Reshaping a minibinder against a DUF7793 domain

A leucine, set in a helix among other nonpolar side chains, lay in the middle of the chosen site on a DUF7793 domain-containing protein from a Flavobacteriales bacterium. An 80-residue minibinder was modelled against this surface and altered in successive trials. All structures and effects described here are computed predictions, and none was checked by experiment.

Target sequence: MHATIDIGPATLERVRPDLVVIRFKPGTIADPASFQQSMGARKEHCSDTPHMVMLVAPEDVDFDPSVLGKNHYKDQGAEAFTLGLALVSRNPTLMNILELYYALHPAPFPVSFFREESEALPWVEAQLARRKV

Starting binder sequence: NDRKREEVFKVFARFFRRDPDQFIRLVRELIRYLEENDGDDDDDDDEEDREAFLMLLEVLKYFLEHFGFNEDFKEPEEEQ

Computed backbone of the complex, before any changes:
């Protein structure tokens, strides 16, 4: 399924059976609602097969610190279908917040941080290669 | 919990070093967030999530005390 789904603050596209790309829209806020909406959409449309996630946030995405108050992956049960997470942004403040988020709420899957999508793709492929049966 | 606390402290210290102004903004927003949730019991928060947030505040308090931050007392000519 390669259709792009508009989930409000972001778009979701399953570019391969094992890779979902979520792109935050310019000028949005990374907050609890946006995290819950993105994970809910993955649960609804993509949970049939475990997959890597690449989350791309443009430079002008801001954050709401209330996002730090909850483990959104555990709350939505997303751990069951998430193989790993590549976080991609050139916004250094957002990346610092996301580092803090995952220090507070360690994920049971690998999480890694990149400035560019082109840097993230080799890491995504390496994670997928480790998990092939 | 001491290992998790140490990791949170390291991330805080790194954030402060990279971008002190945004670190101060985060601190102010976290305090505001905590004040909004103070004393209210009608939210069924996960105990683990609440513990993580309290650990964040403990590390923050330690950091501010040992790095000498005083948000309420500033000289006009001092840098933030």
């Amino acid at each position: 399924m390669h259709a792009t789904i508009d989930i409000g603050p972001a778009t979701l596209e399953r570019v391969r059976p094992d890779l979902v790309v979520i792109r935050f829209k310019p000028g949005t806020i990374a907050d609890p609602a946006s995290f819950q909406q993105s994970m809910g959409a993955r649960k609804e449309h993509c949970s049939d097969t475990p997959h890597m996630v690449m989350l791309v946030a443009p430079e002008d995405v801001d954050f709401d610190p209330s996002v730090l108050g909850k483990n959104h992956y555990k709350d939505q049960g997303a751990e069951a279908f998430t193989l790993g997470l590549a976080l991609v942004s050139r916004n250094p403040t957002l990346m610092n917040i996301l580092e803090l988020y995952y220090a507070l709420h360690p994920a049971p899957f690998p999480v890694s941080f990149f400035r560019e999508e082109s840097e993230a793709l080799p890491w995504v492929e390496a994670q997928l290669a480790r998990r092939k049966v | 919990n001491d290992r998790k606390r140490e990791e949170v402290f390291k991330v805080f210290a790194r954030f402060f070093r990279r971008d002190p102004d945004q670190f101060i903004r985060l601190v102010r927003e976290l305090i505001r967030y905590l004040e909004e949730n103070d004393g209210d019991d009608d939210d069924d928060d996960d105990e683990e999530d609440r513990e993580a947030f309290l650990m964040l505040l403990e590390v923050l308090k330690y950091f501010l005390e040992h790095f000498g931050f005083n948000e309420d007392f500033k000289e006009p000519e001092e840098e933030q």

That leucine was the target's L100, which shared its helix with T93, N96, I97, E99, A103 and L104. The site also took in a stretch from D62 to K74. The binder's first helix lay along the L100 helix, its second reached from T93 to P65 and S66, and its third touched L100, L104 and K74. Every residue named here with a number of 62 or higher belongs to the target, and all the others belong to the binder.

Trial 1 combined V8I, L26S and E48D, and the variant was predicted to bind far worse than the starting design. V8 had rested against the target's A103 and L104, L26 had touched I97, and E48 had formed a salt bridge with K74. The variant could not be placed reliably on the target. Putting a small polar serine against isoleucine was a plausible cause, although the three changes were not separated.

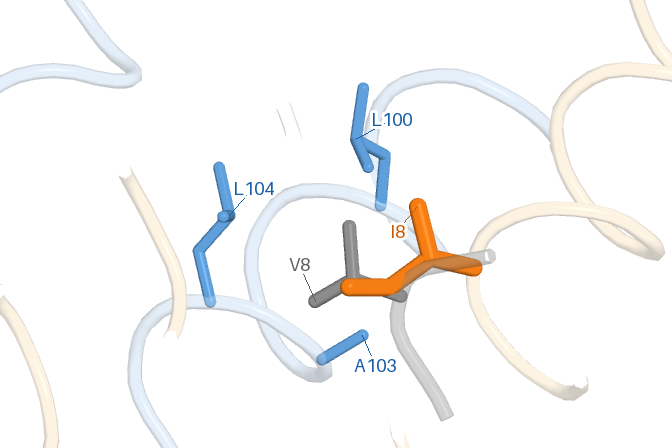
V8I beside target residues L100, A103 and L104, with the old side chain in gray, the new one in orange and the target's residues in blue. Here and below, any dashes link polar atoms that lie close in one sampled model; some don't hold up in repeat predictions, and the text doesn't count them.

In trial 2, R25K on the second helix left predicted binding essentially unchanged. Arginine had paired with the target's D62, whereas lysine kept the charge but found no lasting partner. That salt bridge apparently contributed little, and R25 was retained.

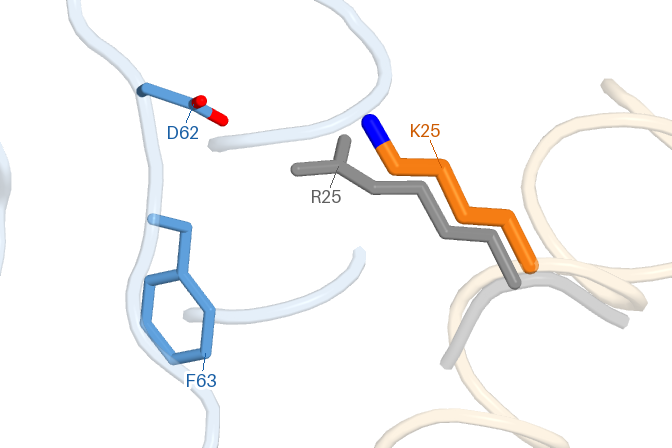
R25K near target residues D62 and F63.

Trial 3 made the single change L26F, which was predicted to stabilize the complex greatly. Leucine had reached only I97, but phenylalanine touched the target's F63, L68, I97 and L100, and the binder's Y33 gained a contact with P65. The broad ring probably filled a nonpolar hollow between the two parts of the site. This variant became the best design so far.

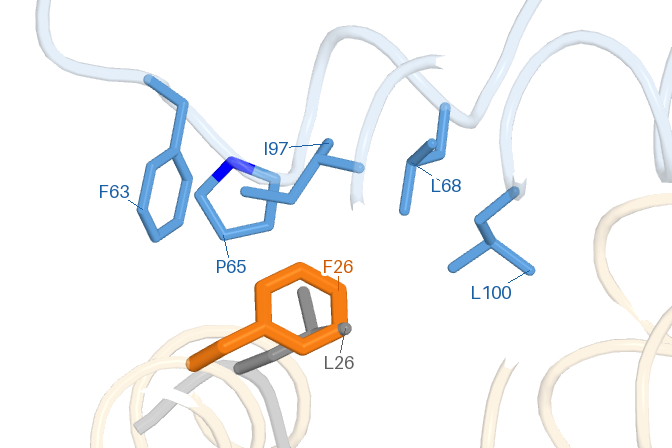
L26F among target residues F63, P65, L68, I97 and L100.

F15S, D19T and E48I, tested together in trial 4, gave a far poorer predicted binder. F15 had covered T93, N96 and I97, D19 had grazed T93, and E48 had paired with K74. No dependable binding arrangement emerged. Removing both an aromatic surface and a charge pair could account for this, though their shares were unknown.

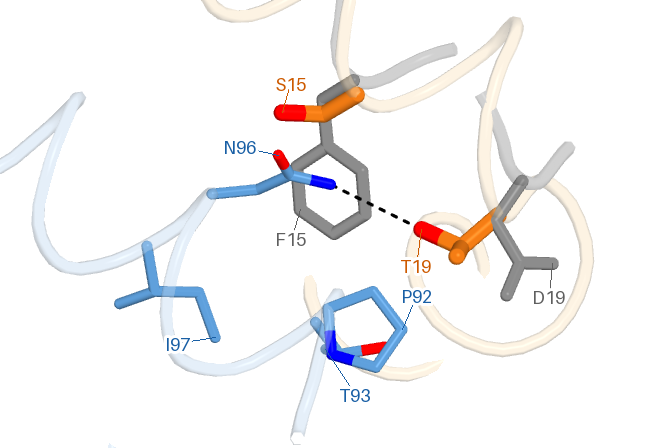
F15S and D19T near target residues P92, T93, N96 and I97.

Trial 5 introduced K4L on the first helix, with no appreciable effect on predicted binding. Lysine had touched L104 and P106 and donated a hydrogen bond to the L104 backbone. Leucine kept only the P106 contact, so the hydrogen bond seemed dispensable. The change was not adopted.

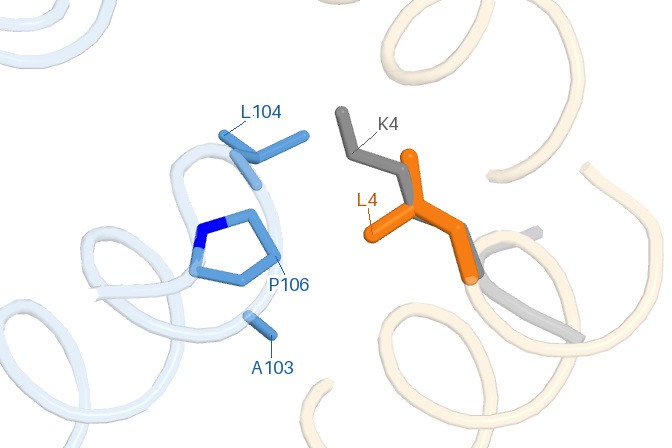
K4L beside target residues A103, L104 and P106.

In trial 6, L30F was predicted to impair binding. Leucine had only brushed the target's P65 and L68. Phenylalanine settled against P65, while Y33, one helical turn away, lost its own contact with that proline. The ring may have crowded its neighbor instead of filling empty space, and L30 stayed.

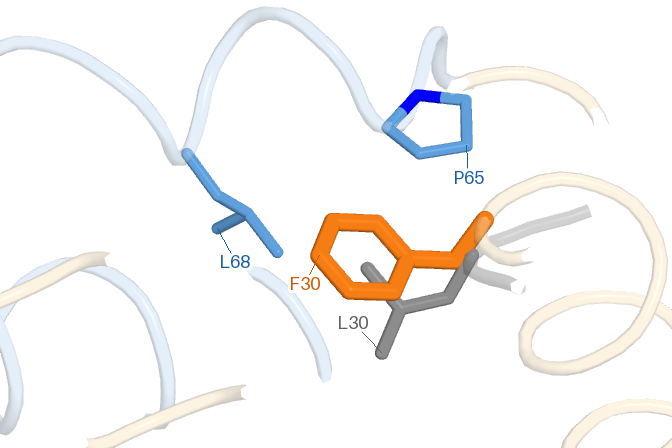
L30F beside target residues P65 and L68.

Trial 7 brought together F15W, F26Q and Y33Q, and was predicted to destabilize the complex severely. The original rings had lain against T93, N96 and I97 at position 15, the nonpolar hollow at position 26, and P65 and S66 at position 33. The model offered no trustworthy complex. Glutamine's amide is costly to bury without hydrogen-bond partners, which made F26Q a likely contributor.

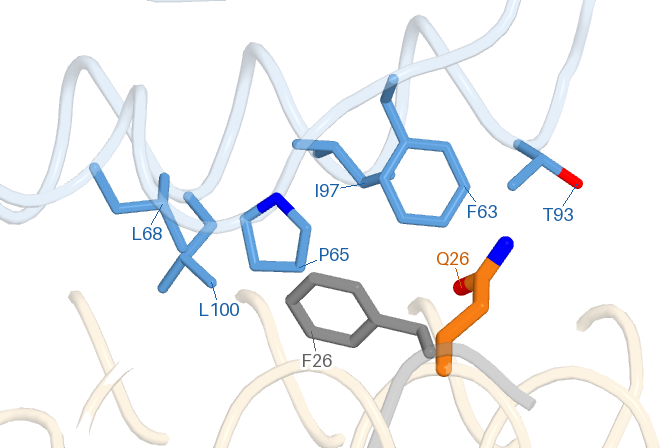
F26Q, with the variant laid onto the earlier design's pose, near target residues F63, L68, I97 and L100.

The variant in trial 8 carried F15Y, F26R and D49W, and was predicted to bind much worse. Besides altering the rings at positions 15 and 26, it removed an aspartate that had touched K70 and hydrogen-bonded to the N71 backbone. Its position on the target was again uncertain. A charged arginine would be poorly suited to the hollow, but the other changes could also have mattered.

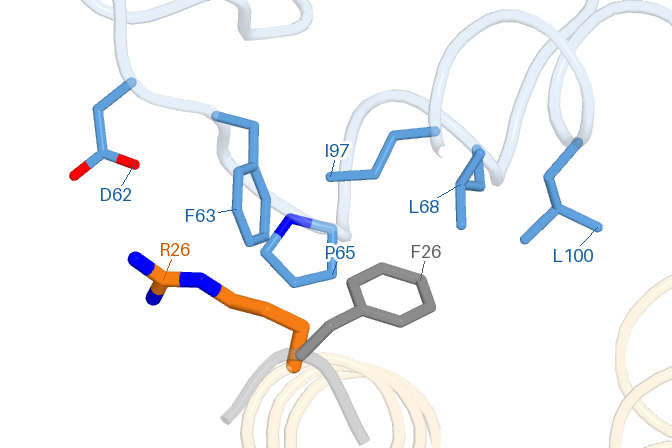
F26R, with the variant laid onto the earlier design's pose, near target residues D62, F63, L68, I97 and L100.

Trial 9 changed three residues of the second helix, R25E, F26G and E29Q, and was predicted to impair binding heavily. These positions had contacted D62, the hollow and P65, respectively, and the variant had no well-defined placement. Glycine would leave the hollow empty and tends to weaken helices, while a glutamate at position 25 might repel D62.

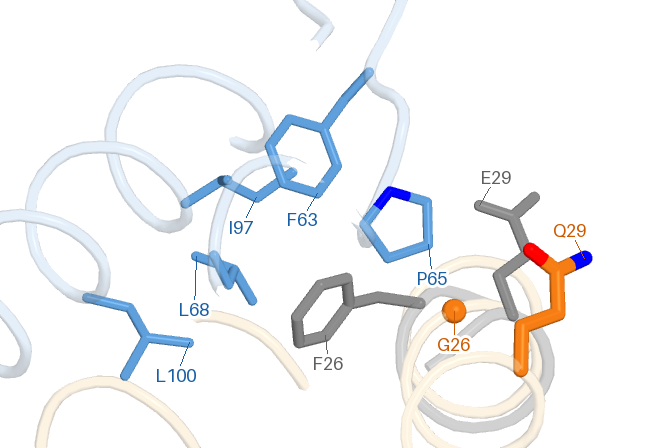
F26G and E29Q near target residues F63, P65, L68, I97 and L100.

Trial 10 paired F12L with F53M and yielded a better predicted binder. Leucine at position 12 touched L100, as phenylalanine had. On the third helix, F53 had made no consistent contact, whereas methionine reached the target's L68 and G69, although the binder's L56 lost touch with L68. A flexible side chain may have fitted this surface better than a rigid ring, but neither change was tested alone. Both were carried forward.

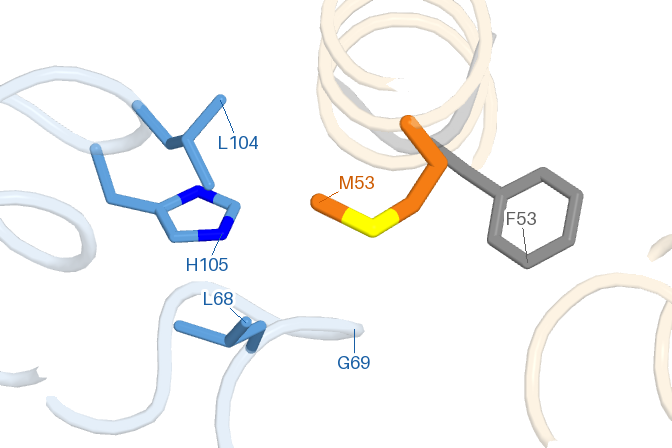
F53M near target residues L68, G69, L104 and H105.

In trial 11, K4M, Q22E and Y33W were together predicted to improve binding. Methionine kept the P106 contact but gave up those with L104. E22 lay against T93 and hydrogen-bonded to it, where glutamine had scarcely reached, and tryptophan covered P65 and S66 as tyrosine had. Elsewhere, V8 gained L100, and R18 traded its salt bridge with E99 for contact with P92 and a hydrogen bond to T93. F15 lost I97, and F26 lost L68. The added hydrogen bonds around T93 may have outweighed these losses, though no one change could be credited. All three entered the best design so far.

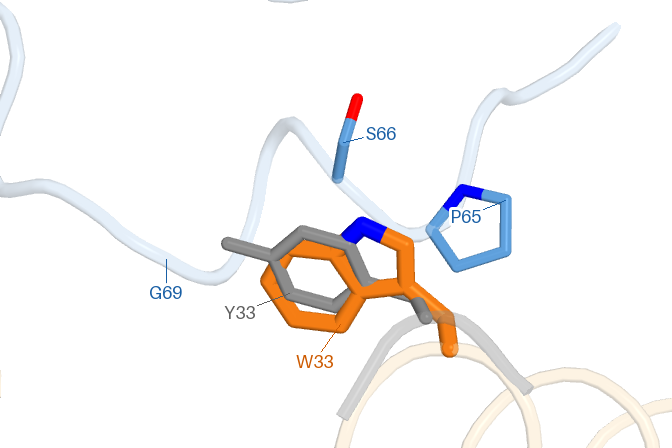
Y33W beside target residues P65, S66 and G69.

Trial 12 tested F15V alone, and the change was predicted to destabilize the complex markedly. Phenylalanine had spanned T93 and N96, but valine reached only N96. R18 abandoned P92 and T93 and returned to E99, and M4 lost P106. The ring therefore seemed both to cover the target helix and to support the neighboring contacts, which a short, branched side chain could not do.

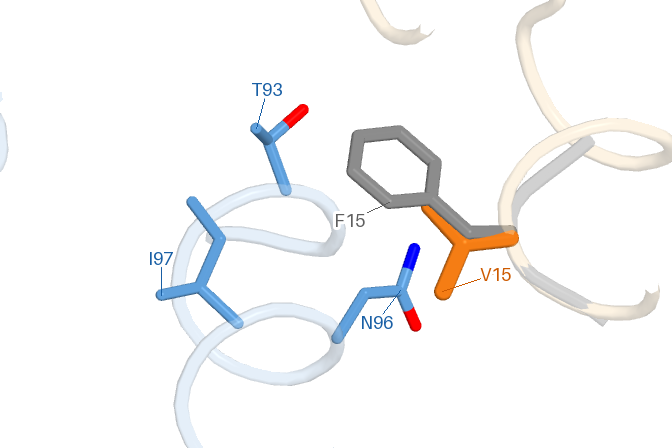
F15V beside target residues T93, N96 and I97.

With R18E, the design in trial 13 was predicted to bind worse. Arginine had touched P92 and hydrogen-bonded to T93 and N96, while glutamate kept only the bond to N96. E22 also lost its bond to T93, and M53 lost L104. Regained contacts of F15 with I97, R25 with D62 and F26 with L68 did not compensate. Arginine's reach and hydrogen-bond donors probably suited this polar patch, and an acid may have been unwelcome near E99.

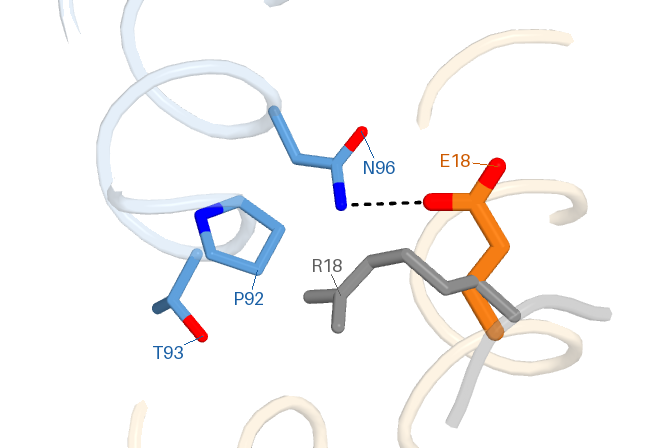
R18E near target residues P92, T93 and N96.

Trial 14 combined R14K, V27F and E36R, producing a poorer predicted binder. Lysine preserved the salt bridge with E99, and position 36 made no stable contact with either side chain. F27 newly reached L100, and F15 and F26 gained contacts, but V8 lost L100, A103 and L104. The added ring may have displaced the first helix, an inference that this combination could not confirm.

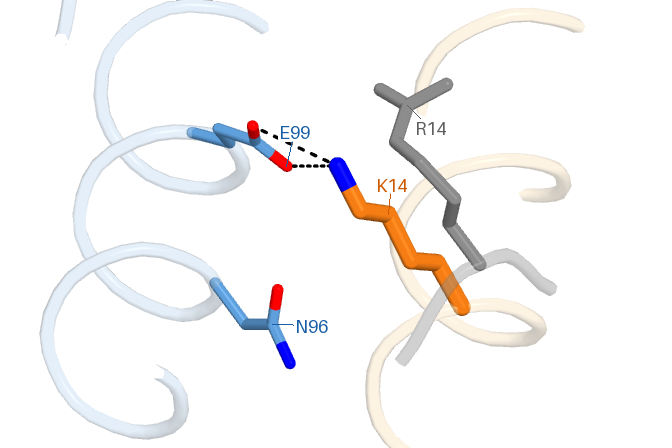
R14K near target residues N96 and E99.

F26Y, E29K and L56Y, in trial 15, were predicted to impair binding sharply. Y26 kept I97 and L100 but exchanged F63 for L68, and Y56 exchanged L100 for L68 while keeping L104. K29 stayed on P65 and added a salt bridge with D62 and a hydrogen bond to the F63 backbone. Meanwhile, V8 lost L100, and R18 lost P92 and T93. Burying tyrosine hydroxyls in a nonpolar region may have cost more than the new contacts returned.

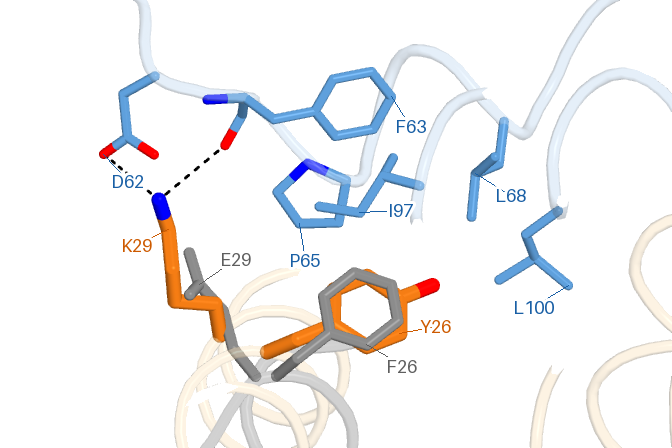
F26Y and E29K among target residues D62, F63, P65, L68, I97 and L100.

Trial 16 introduced R14L, E29V and D49N, which were predicted to destabilize the complex. Leucine lost the salt bridge with E99, while valine still touched P65. D49 had contacted K70 and hydrogen-bonded to H105 and the N71 backbone, but asparagine bonded only to the G69 backbone. F15 and R18 also slipped off T93. Losing either the positive charge at position 14 or the carboxylate at position 49 might explain the decline.

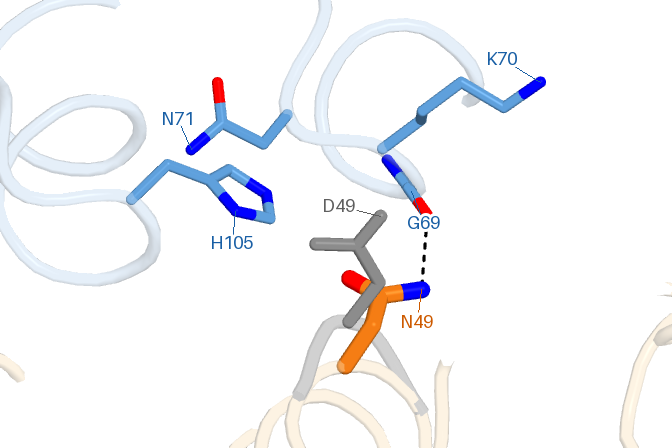
D49N near target residues G69, K70, N71 and H105.

Trial 17 isolated R14K, and the variant was predicted to bind about as well as the best design so far. Lysine paired with E99 just as arginine had, suggesting that either positive side chain would serve. The loss in trial 14 thus more likely arose from V27F or E36R. R14 was kept.

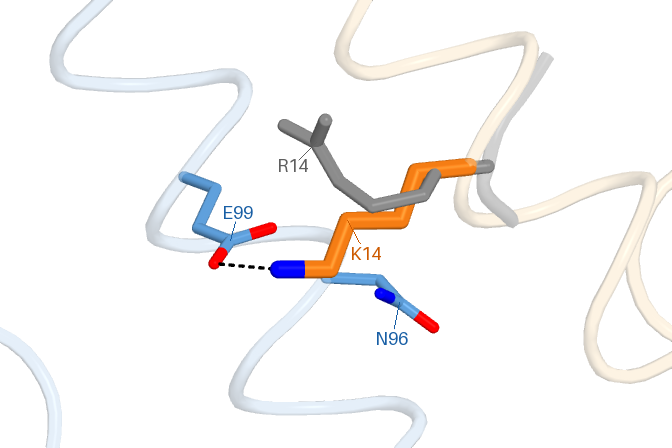
R14K beside target residues N96 and E99.

In trial 18, R14K with E48D made no clear difference to predicted binding. K14 lay against E99 and retained the salt bridge, and the shorter D48 still paired with K74. This tolerance pointed toward L26S or V8I as the source of the loss in trial 1. Neither R14K nor E48D was adopted.

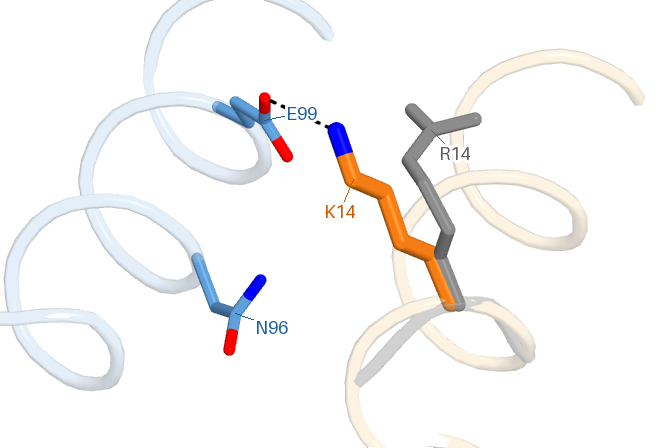
R14K with target residues N96 and E99.

The best design overall was that of trial 11, which differed from the start by K4M, F12L, Q22E, L26F, Y33W and F53M. It was predicted to bind far better than the starting design, and its interface was modelled with confidence.

Final binder sequence: NDRMREEVFKVLARFFRRDPDEFIRFVRELIRWLEENDGDDDDDDDEEDREAMLMLLEVLKYFLEHFGFNEDFKEPEEEQ

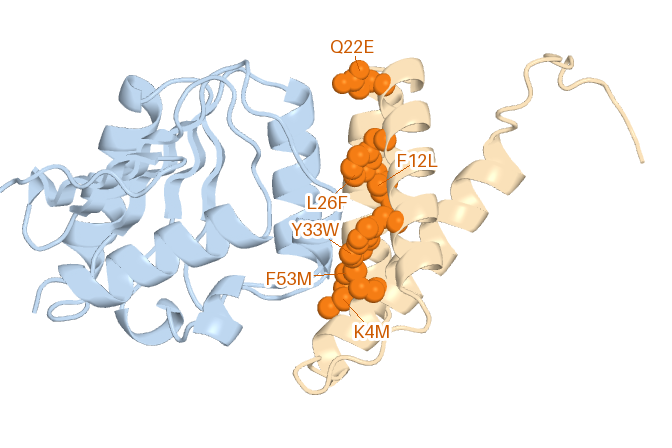
The whole final complex, with the target in pale blue, the binder in pale orange and the side chains that differ from the start as orange spheres.

The predictions favored a binder anchored by two phenylalanines. F26 occupied the hollow lined by the target's F63, I97 and L100, and F15 lay across T93 and N96, each supported by a single-change comparison. Around them, the nonpolar V8, V11, L12, M53 and L56 covered L100, L104 and adjacent residues, while W33 rested on P65 and S66.

At the polar margins, the predictions favored a long hydrogen-bond donor, R18, facing T93 and N96, with E22 also bonded to T93. Either arginine or lysine at position 14 suited E99, and either acid at position 48 suited K74. D49 linked the target's N71 and H105, although its own contribution was not isolated. Positions 4 and 25 tolerated the loss of their polar contacts.

The predictions disfavored valine at position 15, glutamate at 18 and phenylalanine at 30. Every variant with glycine or a polar or charged residue at position 26, even tyrosine, was a far poorer predicted binder, though each carried other changes too. Overall, the models favored filling the nonpolar center without crowding it and keeping complementary polar groups around its edge.